Scientist: The site on probable glutathione S-transferase 6 from Caenorhabditis elegans, in its GST N-terminal domain, mixes positive charges, exposed backbone and aromatic rings. How does an antibody Fv accommodate all three?

The target is: VHYKLVYFPLRARAEIARQIFAYAGQDYSEENLSFEQWPARKNNTPFGQLPILEVDGKPLGQSYAIARYLAREFGIAG

The starting Fv is: VH: EVKLEESGGGLVQPGGSMKLSCAASGFDFKDEDADWVRQSPEKGLEWVAEIESEADGAAIHYAESVKGRFTVSRDDSKSSVYLQMNSLRAEDTGIYYCSGFLKPYWGQGTLVTVSA VL: QVVLTQSPGIMSASPGEKVTITCSASSSVGDLYWFQQKPGTSPKLWIYSASILMSGVPARFRGSGSGTSYSLTISRMEAEDAATYYCQQYDIGSSTFGGGTKLEIK

Predicted complex (target, then binder):
């Protein structure tokens, strides 16, 4: 399974997902958007927000949903 | 054109109340965390409160200096955020700005003066 | 609560001089921002993620630092750079600003 996390080059709402990947020792990729790039991308996200997590190319939105998804996938109690 | 406009400021006595509004146009506030920041000559810029987007749980956070006296709210159908200020003190005097989570959008500010 | 201390509080620089403004945090911070404010206007986001310039910010500006120590540098001062600069740290549900640095042109 290929994971791609899309966010700004900021900790903020994406940091917990990064911490979960690190704790699990799971490889993943990042796509970091600048503030200028975001408006053009916004309509192609599930909720008009970042972060999103692409799981084999399928987008999952909302930072709390992403964290819960990864915790379940890696067997980490929430 | 992206625009934030604060309103509702004015002169108020200590102990009084005031409600500020922030209206957004040119972007959708529902997707943003929204912040209130105030500015005075004595303290400079001071973060006051945050209300998170509904997708992020709509959590509300306050600076310790205003907790219990100020209430933030949002009405996404009107693309607006509000700050209800109660038990006002002289120290609350300042220009109040609203901004989005990414902070490139700040309004012009609305002046609140708390004076006897 | 994280306290941000900016230094100096006020300074003057001649055109062409290198300017450095510092922002020290009482504990390690997550995301650091710099704002520029000119009299009679609202603050403008200038630098985010400690080092990334906002669109339209001249290339003579640089942000750097990590942990508790951050700086904003202007390689060659220009008259239009005269302003007050603020640093801000952000963590979800909490934010603080530095006290500001007023930069004047000689």
């Amino acid at each position: 399974v290929h994971y791609k996390l899309v966010y700004f080059p900021l900790r903020a709402r994406a940091e917990i997902a990064r911490q979960i990947f690190a704790y699990a020792g799971q490889d993943y990729s990042e796509e970091n958007l600048s503030f200028e790039q975001w408006p053009a991308r916004k309509n192609n996200t599930p909720f008009g927000q970042l972060p999103i997590l692409e799981v084999d190319g399928k987008p999952l939105g909302q930072s709390y949903a992403i964290a819960r998804y990864l915790a379940r996938e890696f067997g980490i109690a929430g | 054109e992206v625009k934030l406009e604060e309103s509702g400021g004015g002169l108020v006595q200590p102990g009084g109340s005031m409600k500020l509004s922030c209206a957004a146009s040119g972007f959708d506030f529902k997707d943003e965390d929204a912040d209130w920041v105030r500015q005075s000559p004595e303290k400079g810029l001071e973060w006051v409160a945050e209300i998170e987007s509904e997708a992020d749980g709509a959590a509300i956070h306050y600076a310790e200096s205003v907790k219990g006296r100020f209430t933030v709210s949002r009405d996404d159908s009107k693309s607006s955020v509000y700050l209800q200020m109660n038990s006002l003190r002289a120290e609350d005097t300042g220009i109040y700005y609203c901004s989005g989570f990414l902070k490139p959008y700040w309004g012009q500010g609305t002046l609140v003066t708390v004076s006897a | 609560q994280v306290v941000l201390t900016q230094s100096p509080g006020i300074m003057s620089a001649s055109p062409g001089e290198k300017v450095t403004i510092t922002c020290s945090a009482s504990s390690s911070v997550g995301d650091l921002y710099w704002f520029q404010q000119k009299p009679g206007t609202s603050p403008k986001l200038w630098i985010y993620s400690a080092s990334i310039l906002m669109s339209g910010v001249p290339a003579r500006f640089r942000g750097s630092g990590s942990g508790t120590s951050y700086s904003l540098t202007i390689s060659r001062m220009e008259a239009e750079d005269a302003a007050t600069y603020y640093c801000q740290q952000y963590d979800i549900g909490s934010s603080t600003f530095g006290g500001g640095t007023k930069l004047e042109i000689k």

Colleague: All structures and binding effects here are computed; none of these binders has been made or tested. H: and L: mark the antibody's heavy and light chains, each numbered sequentially, and unprefixed residues are the target's. Initially, heavy-chain carboxylates pair with R13 and K42, the light chain follows the loop from P9 to R13, and both chains meet F35.

Scientist: Where does L:D31W stand relative to the starting design?

Colleague: Far behind in predicted binding. L:D31, in CDR-L1, lies against L10 and R11 and hydrogen-bonds to the backbone of R11 and A12. The mutant has no reliable placement, but a bulky indole probably cannot replace a small polar group so close to the backbone.

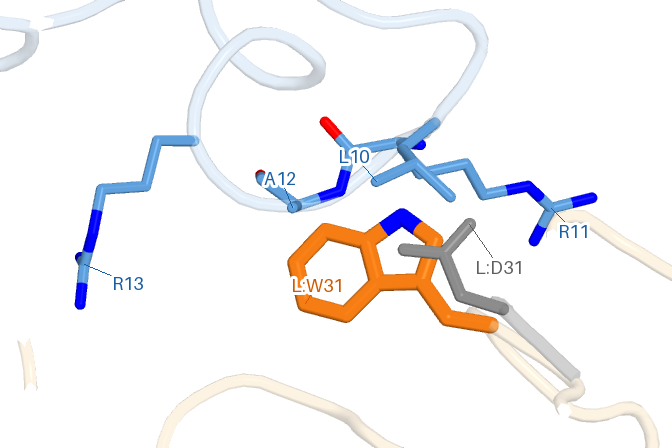
L:D31W overlaid on the earlier pose near L10, R11, A12 and R13, with the old side chain gray, the new one orange and target residues blue. The close-ups each come from a single predicted structure, whose polar contacts are dashed; a bond that most other predictions lack is treated as absent in the text.

Scientist: After H:D56S/L:S49R, how well does it bind?

Colleague: Probably far less well, and its position is uncertain. H:D56, in CDR-H2, salt-bridges R13 and hydrogen-bonds to S63, while L:S49, in CDR-L2, bonds to the P9 backbone. Removing an acid and adding a base may both be unwelcome at this positive site.

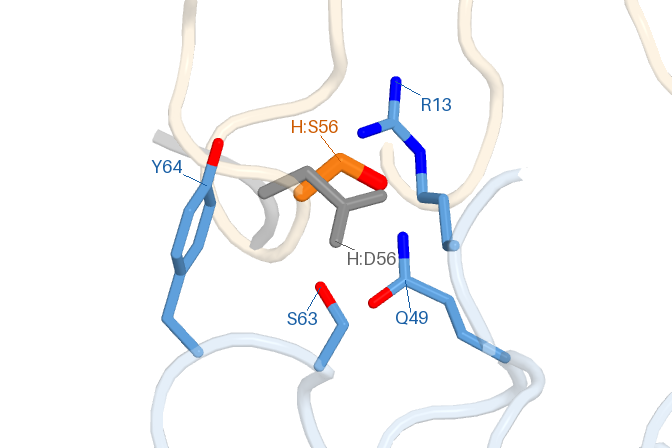
H:D56S overlaid on the earlier pose beside R13, Q49, S63 and Y64.

Scientist: Is L:Y48K/L:I92V a stronger binder?

Colleague: No, it is predicted to be much weaker, with no dependable pose. Framework residue L:Y48 rests against P9 and F35 and bonds to the F35 backbone; L:I92, in CDR-L3, touches A12 and R13. Both substitutions sacrifice nonpolar surface, so either could be responsible.

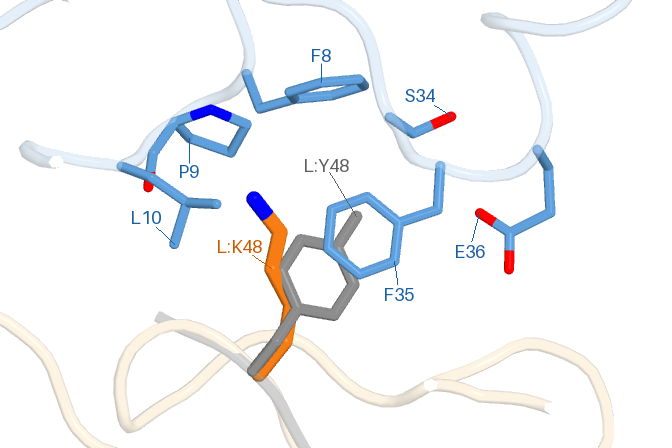
L:Y48K superimposed on the earlier pose near P9, L10 and F35.

Scientist: Any binding penalty from L:D31L/L:Y90R?

Colleague: Yes, a large predicted one, and the geometry is unresolved. Leucine, like tryptophan, lacks the carboxylate that suits the R11 and A12 backbone. But L:Y90, in CDR-L3, could matter too, despite having no consistent hold on the target.

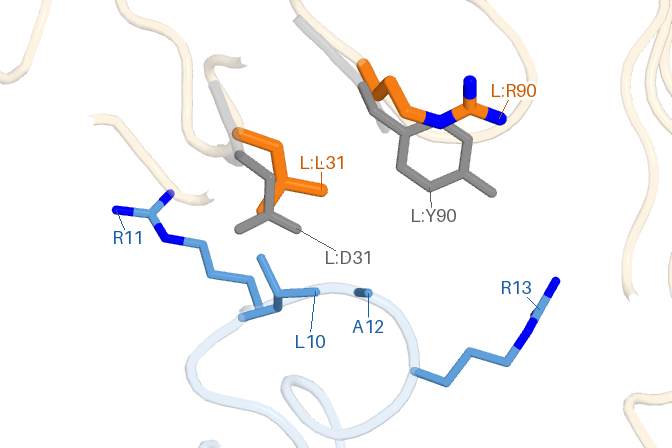
L:D31L/L:Y90R overlaid on the earlier pose alongside L10, R11, A12 and R13.

Scientist: How would you describe the impact of H:D31F on binding?

Colleague: Negligible, most likely. This CDR-H1 position trades its K42 salt bridge for contact with F47 and keeps its backbone bond to Q49, while H:D56 gains a bond to the S63 backbone. The gains may offset the loss. The mutation is not kept.

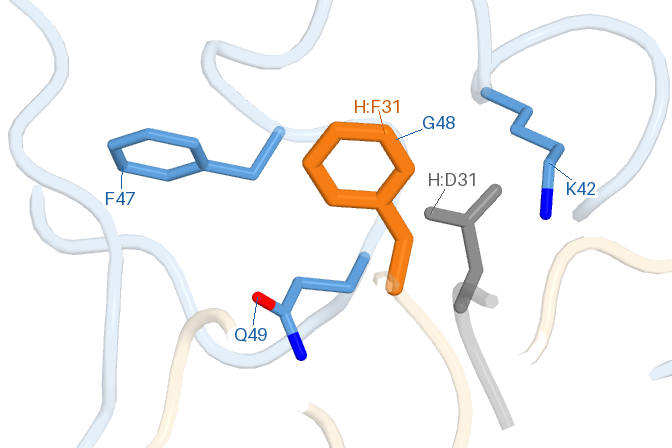
H:D31F with K42, F47, G48 and Q49.

Scientist: Would H:S53L disrupt binding?

Colleague: No, predicted binding looks undisturbed. This CDR-H2 position gives up a hydrogen bond to Q49 and leans on R13 instead. The backbone bond to Q49 passes from H:D31 to H:K30, and H:P104 replaces H:L102 against F35. These exchanges seem to cancel, and the serine stays.

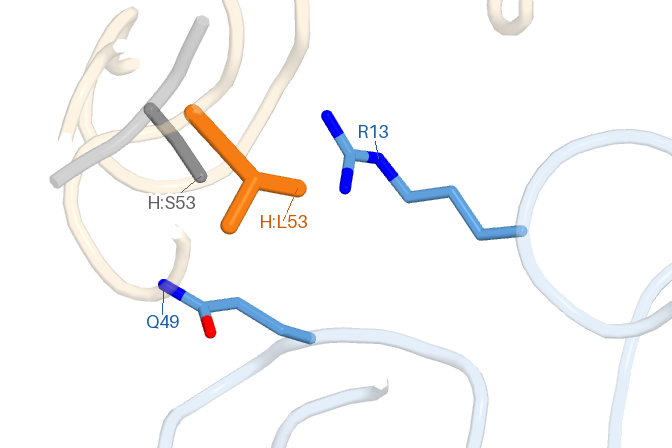
H:S53L beside R13 and Q49.

Scientist: Where does L:S49V/L:Y90F stand?

Colleague: Far behind, by prediction, with no trustworthy new contacts to read. Each mutation removes a hydroxyl. That of L:S49 plausibly supplies the bond to the P9 backbone, but L:Y90 changes too, so the cause remains open.

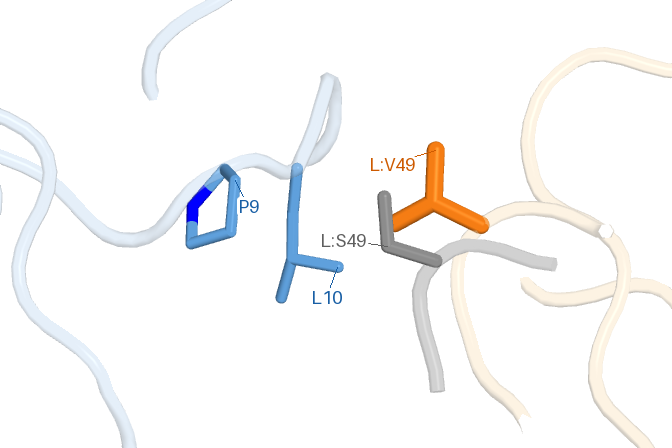
L:S49V next to P9 and L10.

Scientist: How well does H:L102Y/L:Y48R bind?

Colleague: Probably much less well; the complex is poorly defined. H:L102, in CDR-H3, nestles against F8 and F35, where tyrosine may be too large. Meanwhile, arginine at L:48 puts charge where a ring meets P9 and F35.

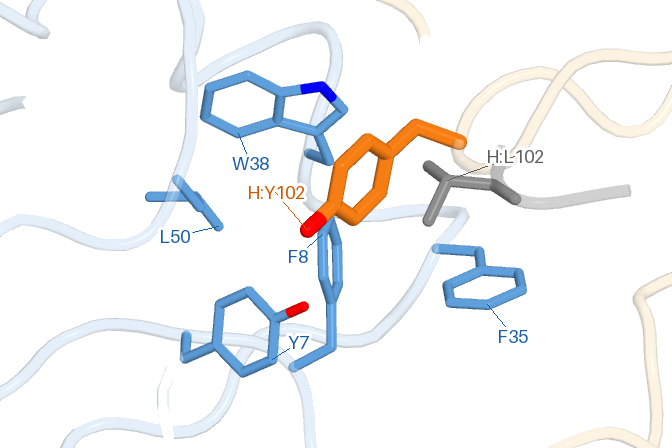
H:L102Y overlaid on the earlier pose among Y7, F8, F35, W38 and L50.

Scientist: Is H:F101L/L:Y48K any stronger?

Colleague: No, far weaker in the prediction, without a credible pose. H:F101, in CDR-H3, only grazes Y7. The recurring lysine at L:48 is the likelier culprit, though it never appears alone.

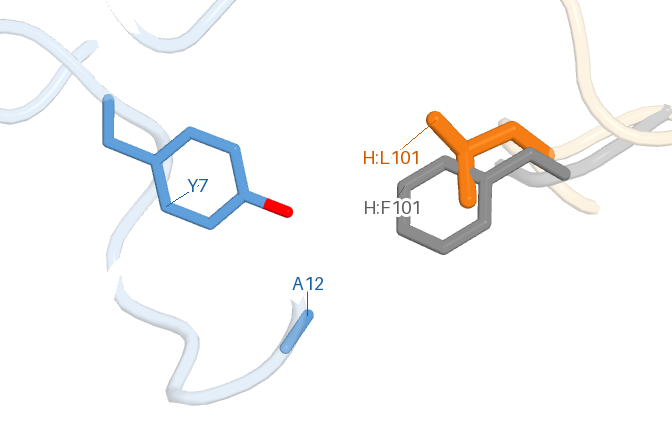
H:F101L superimposed on the earlier pose near Y7 and A12.

Scientist: Does L:Y33F/L:Y48E carry a penalty?

Colleague: Yes, a heavy one is predicted, and the placement is unreliable. L:Y33, in CDR-L1, just brushes L10. Mutants with either charge at L:48 fare badly, which suggests that P9 and F35 prefer a neutral partner. The starting sequence remains the working design.

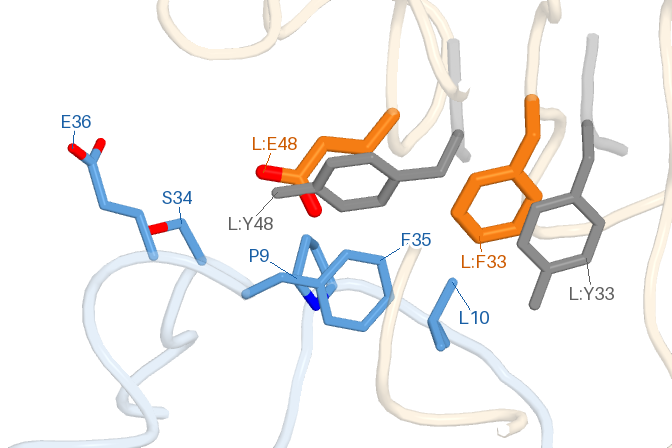
L:Y33F/L:Y48E with P9, L10, S34, F35 and E36.

Scientist: What impact does L:M54V have on binding?

Colleague: Most likely a negligible one. The CDR-L2 methionine reaches F35 and the shorter valine does not, so that contact seems dispensable. With nothing gained, the methionine stays.

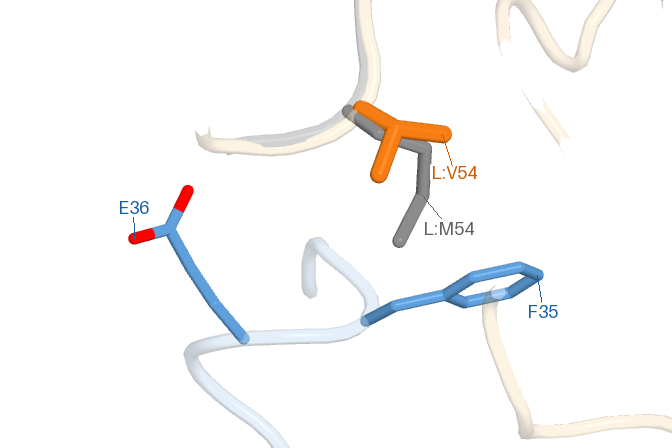
L:M54V near F35 and E36.

Scientist: Would H:D56Y/L:G30M disrupt binding?

Colleague: No, it enhances predicted binding and becomes the working design. H:Y56 forfeits the R13 salt bridge but spreads across R13, Q62, S63 and Y64, hydrogen-bonding to both the side chain and backbone of S63. In CDR-L1, L:M30 lies against R11 and E15, where glycine only skims R11. The added surface apparently outweighs the losses, which include nonpolar contacts of H:E52 and H:A55 and the bond from L:Y48 to the F35 backbone.

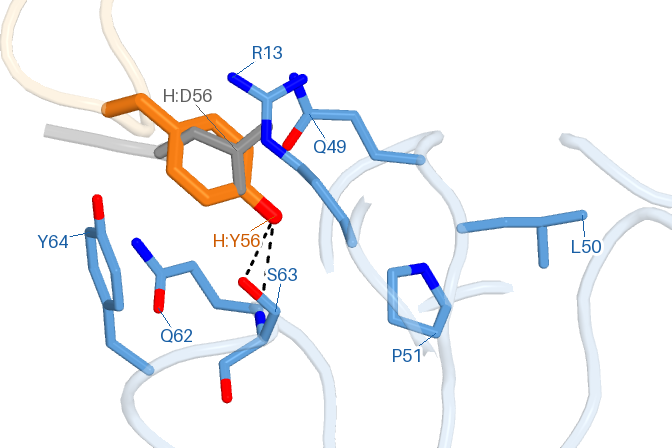
H:D56Y among R13, Q62, S63 and Y64.

Scientist: Where does L:Y48W stand relative to that working design?

Colleague: Far behind in predicted binding, with no clear pose. L:Y48 now fits against P9, L10 and F35. Tryptophan is also neutral and aromatic, so tyrosine's particular size and shape probably matter.

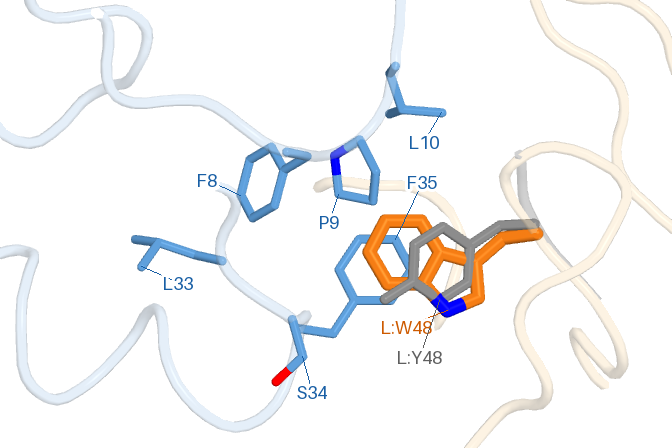
L:Y48W overlaid on the earlier pose beside F8, P9, L10 and F35.

Scientist: After H:P104Y, how well does it bind?

Colleague: Probably better, and the mutation is carried forward. The CDR-H3 proline makes no lasting contact, whereas tyrosine meets F35 and hydrogen-bonds to E36, a natural match for a ring bearing a hydroxyl. H:F101 also reaches F35, H:D28 salt-bridges K42, and L:M30 gains a backbone bond to R11, so some benefit may be indirect.

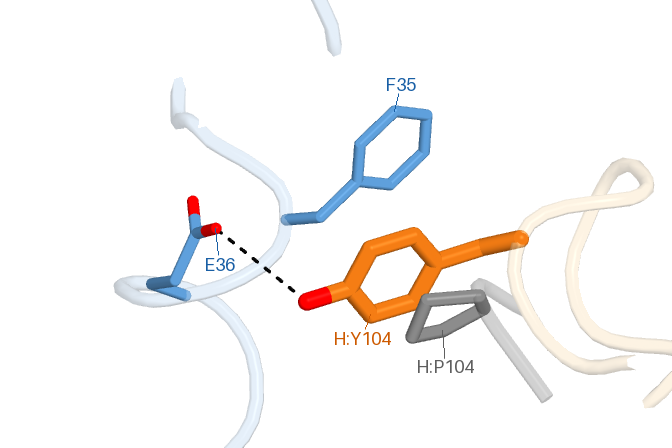
H:P104Y with F35 and E36.

Scientist: Is H:D28N/L:I92V stronger than the working design?

Colleague: No, it is computed to be far weaker. Neutral H:N28, in CDR-H1, lets go of K42, although H:D31 moves against that lysine and H:E32 forms a replacement salt bridge. L:V92 still touches R13. The contacts do not explain so large a drop.

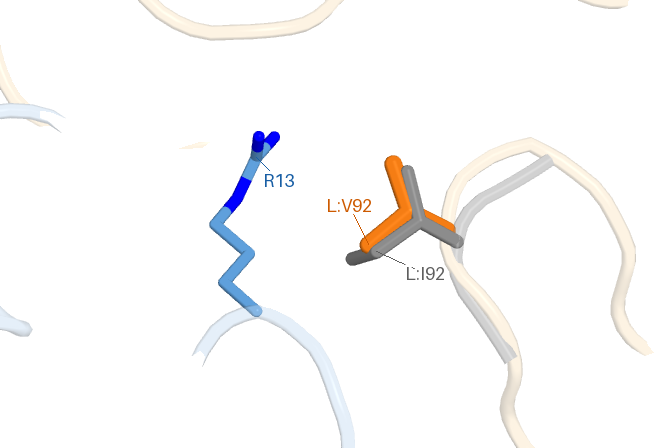
L:I92V beside R13.

Scientist: Any penalty from H:D33E?

Colleague: Yes, a predicted penalty. H:D33, in CDR-H1, salt-bridges R13, while glutamate finds no stable partner. The charge is unchanged, so the extra methylene probably misplaces the carboxylate.

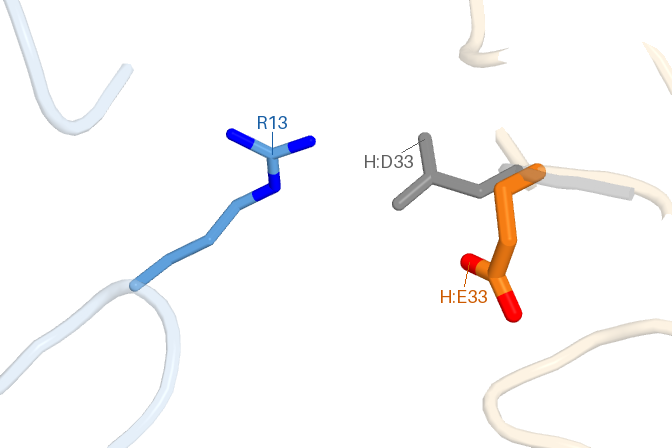
H:D33E near R13.

Scientist: How would you describe the impact of H:Y56D on binding?

Colleague: Strongly negative, most likely. Aspartate restores the R13 salt bridge but abandons Q62, S63 and Y64. H:D28 also loses K42 and L:M30 loses E15, while H:E32 picks up K42 and L:I92 reaches A12. Because only H:56 changes, this supports a contribution from the tyrosine itself, which stays.

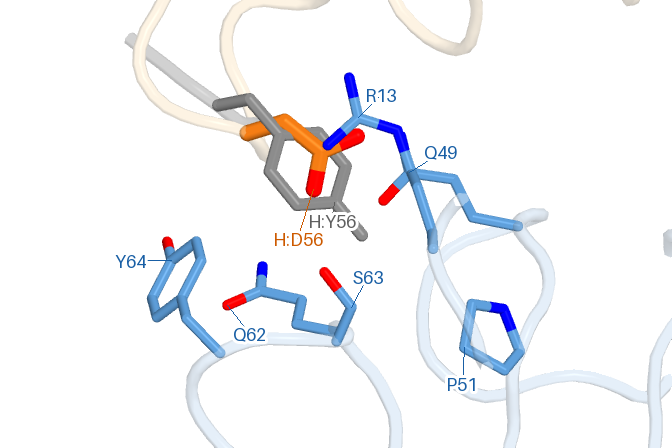
H:Y56D with R13, Q62, S63 and Y64.

Scientist: Would H:A55V/H:K103F disrupt binding?

Colleague: No, predicted binding improves, and both mutations are kept. In CDR-H2, H:V55 retains alanine's backbone bond to Q62 and adds contact with F47, Q49 and Q62. Neither residue at H:103, in CDR-H3, engages the target consistently. Valine offers the visible explanation, but removing a positive charge could help too. The gain comes despite H:D28 losing K42.

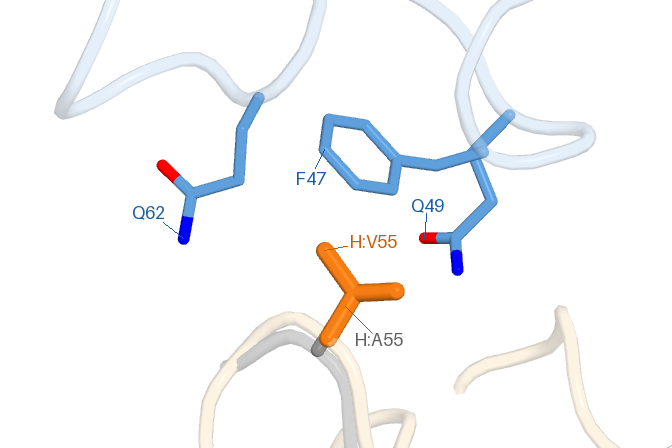
H:A55V among F47, Q49 and Q62.

Scientist: Which design comes out best overall?

Colleague: That one, carrying H:A55V/H:D56Y/H:K103F/H:P104Y/L:G30M. It is predicted to bind far better than the start, with moderate confidence in the modelled interface.

Its sequence is: VH: EVKLEESGGGLVQPGGSMKLSCAASGFDFKDEDADWVRQSPEKGLEWVAEIESEVYGAAIHYAESVKGRFTVSRDDSKSSVYLQMNSLRAEDTGIYYCSGFLFYYWGQGTLVTVSA VL: QVVLTQSPGIMSASPGEKVTITCSASSSVMDLYWFQQKPGTSPKLWIYSASILMSGVPARFRGSGSGTSYSLTISRMEAEDAATYYCQQYDIGSSTFGGGTKLEIK

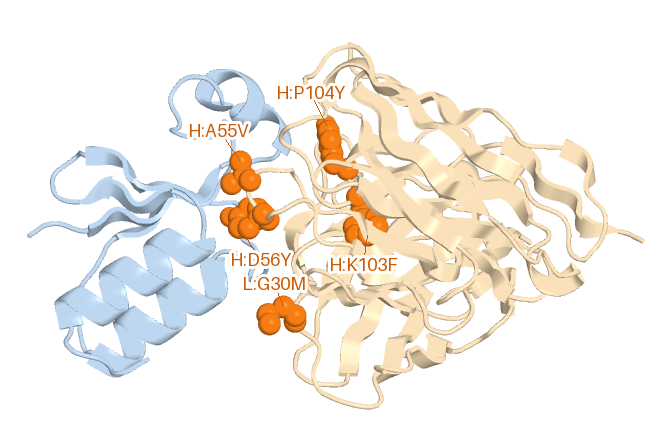
The whole final complex, with the target pale blue, the binder pale orange and side chains that differ from the start as orange spheres.

Scientist: So what does this target want from a binder?

Colleague: The predictions favor nonpolar and aromatic side chains around F35: tyrosine specifically at L:48, with H:F101, H:L102 and H:Y104, whose hydroxyl can reach E36. Along the P9 to A12 backbone, they favor retaining the small polar L:D31 and probably L:S49. R13 suits the short carboxylate of H:D33, accompanied by H:E52, but H:56 does better as a tyrosine that also spans Q62 to Y64. H:V55 and L:M30 add nonpolar contact, though neither is assessed alone.

The predictions argue against bulky hydrophobic residues at L:31, tryptophan or probably any charge at L:48, and a longer acid at H:33. H:31, H:53 and L:54 appear more tolerant, so not every contact needs preserving.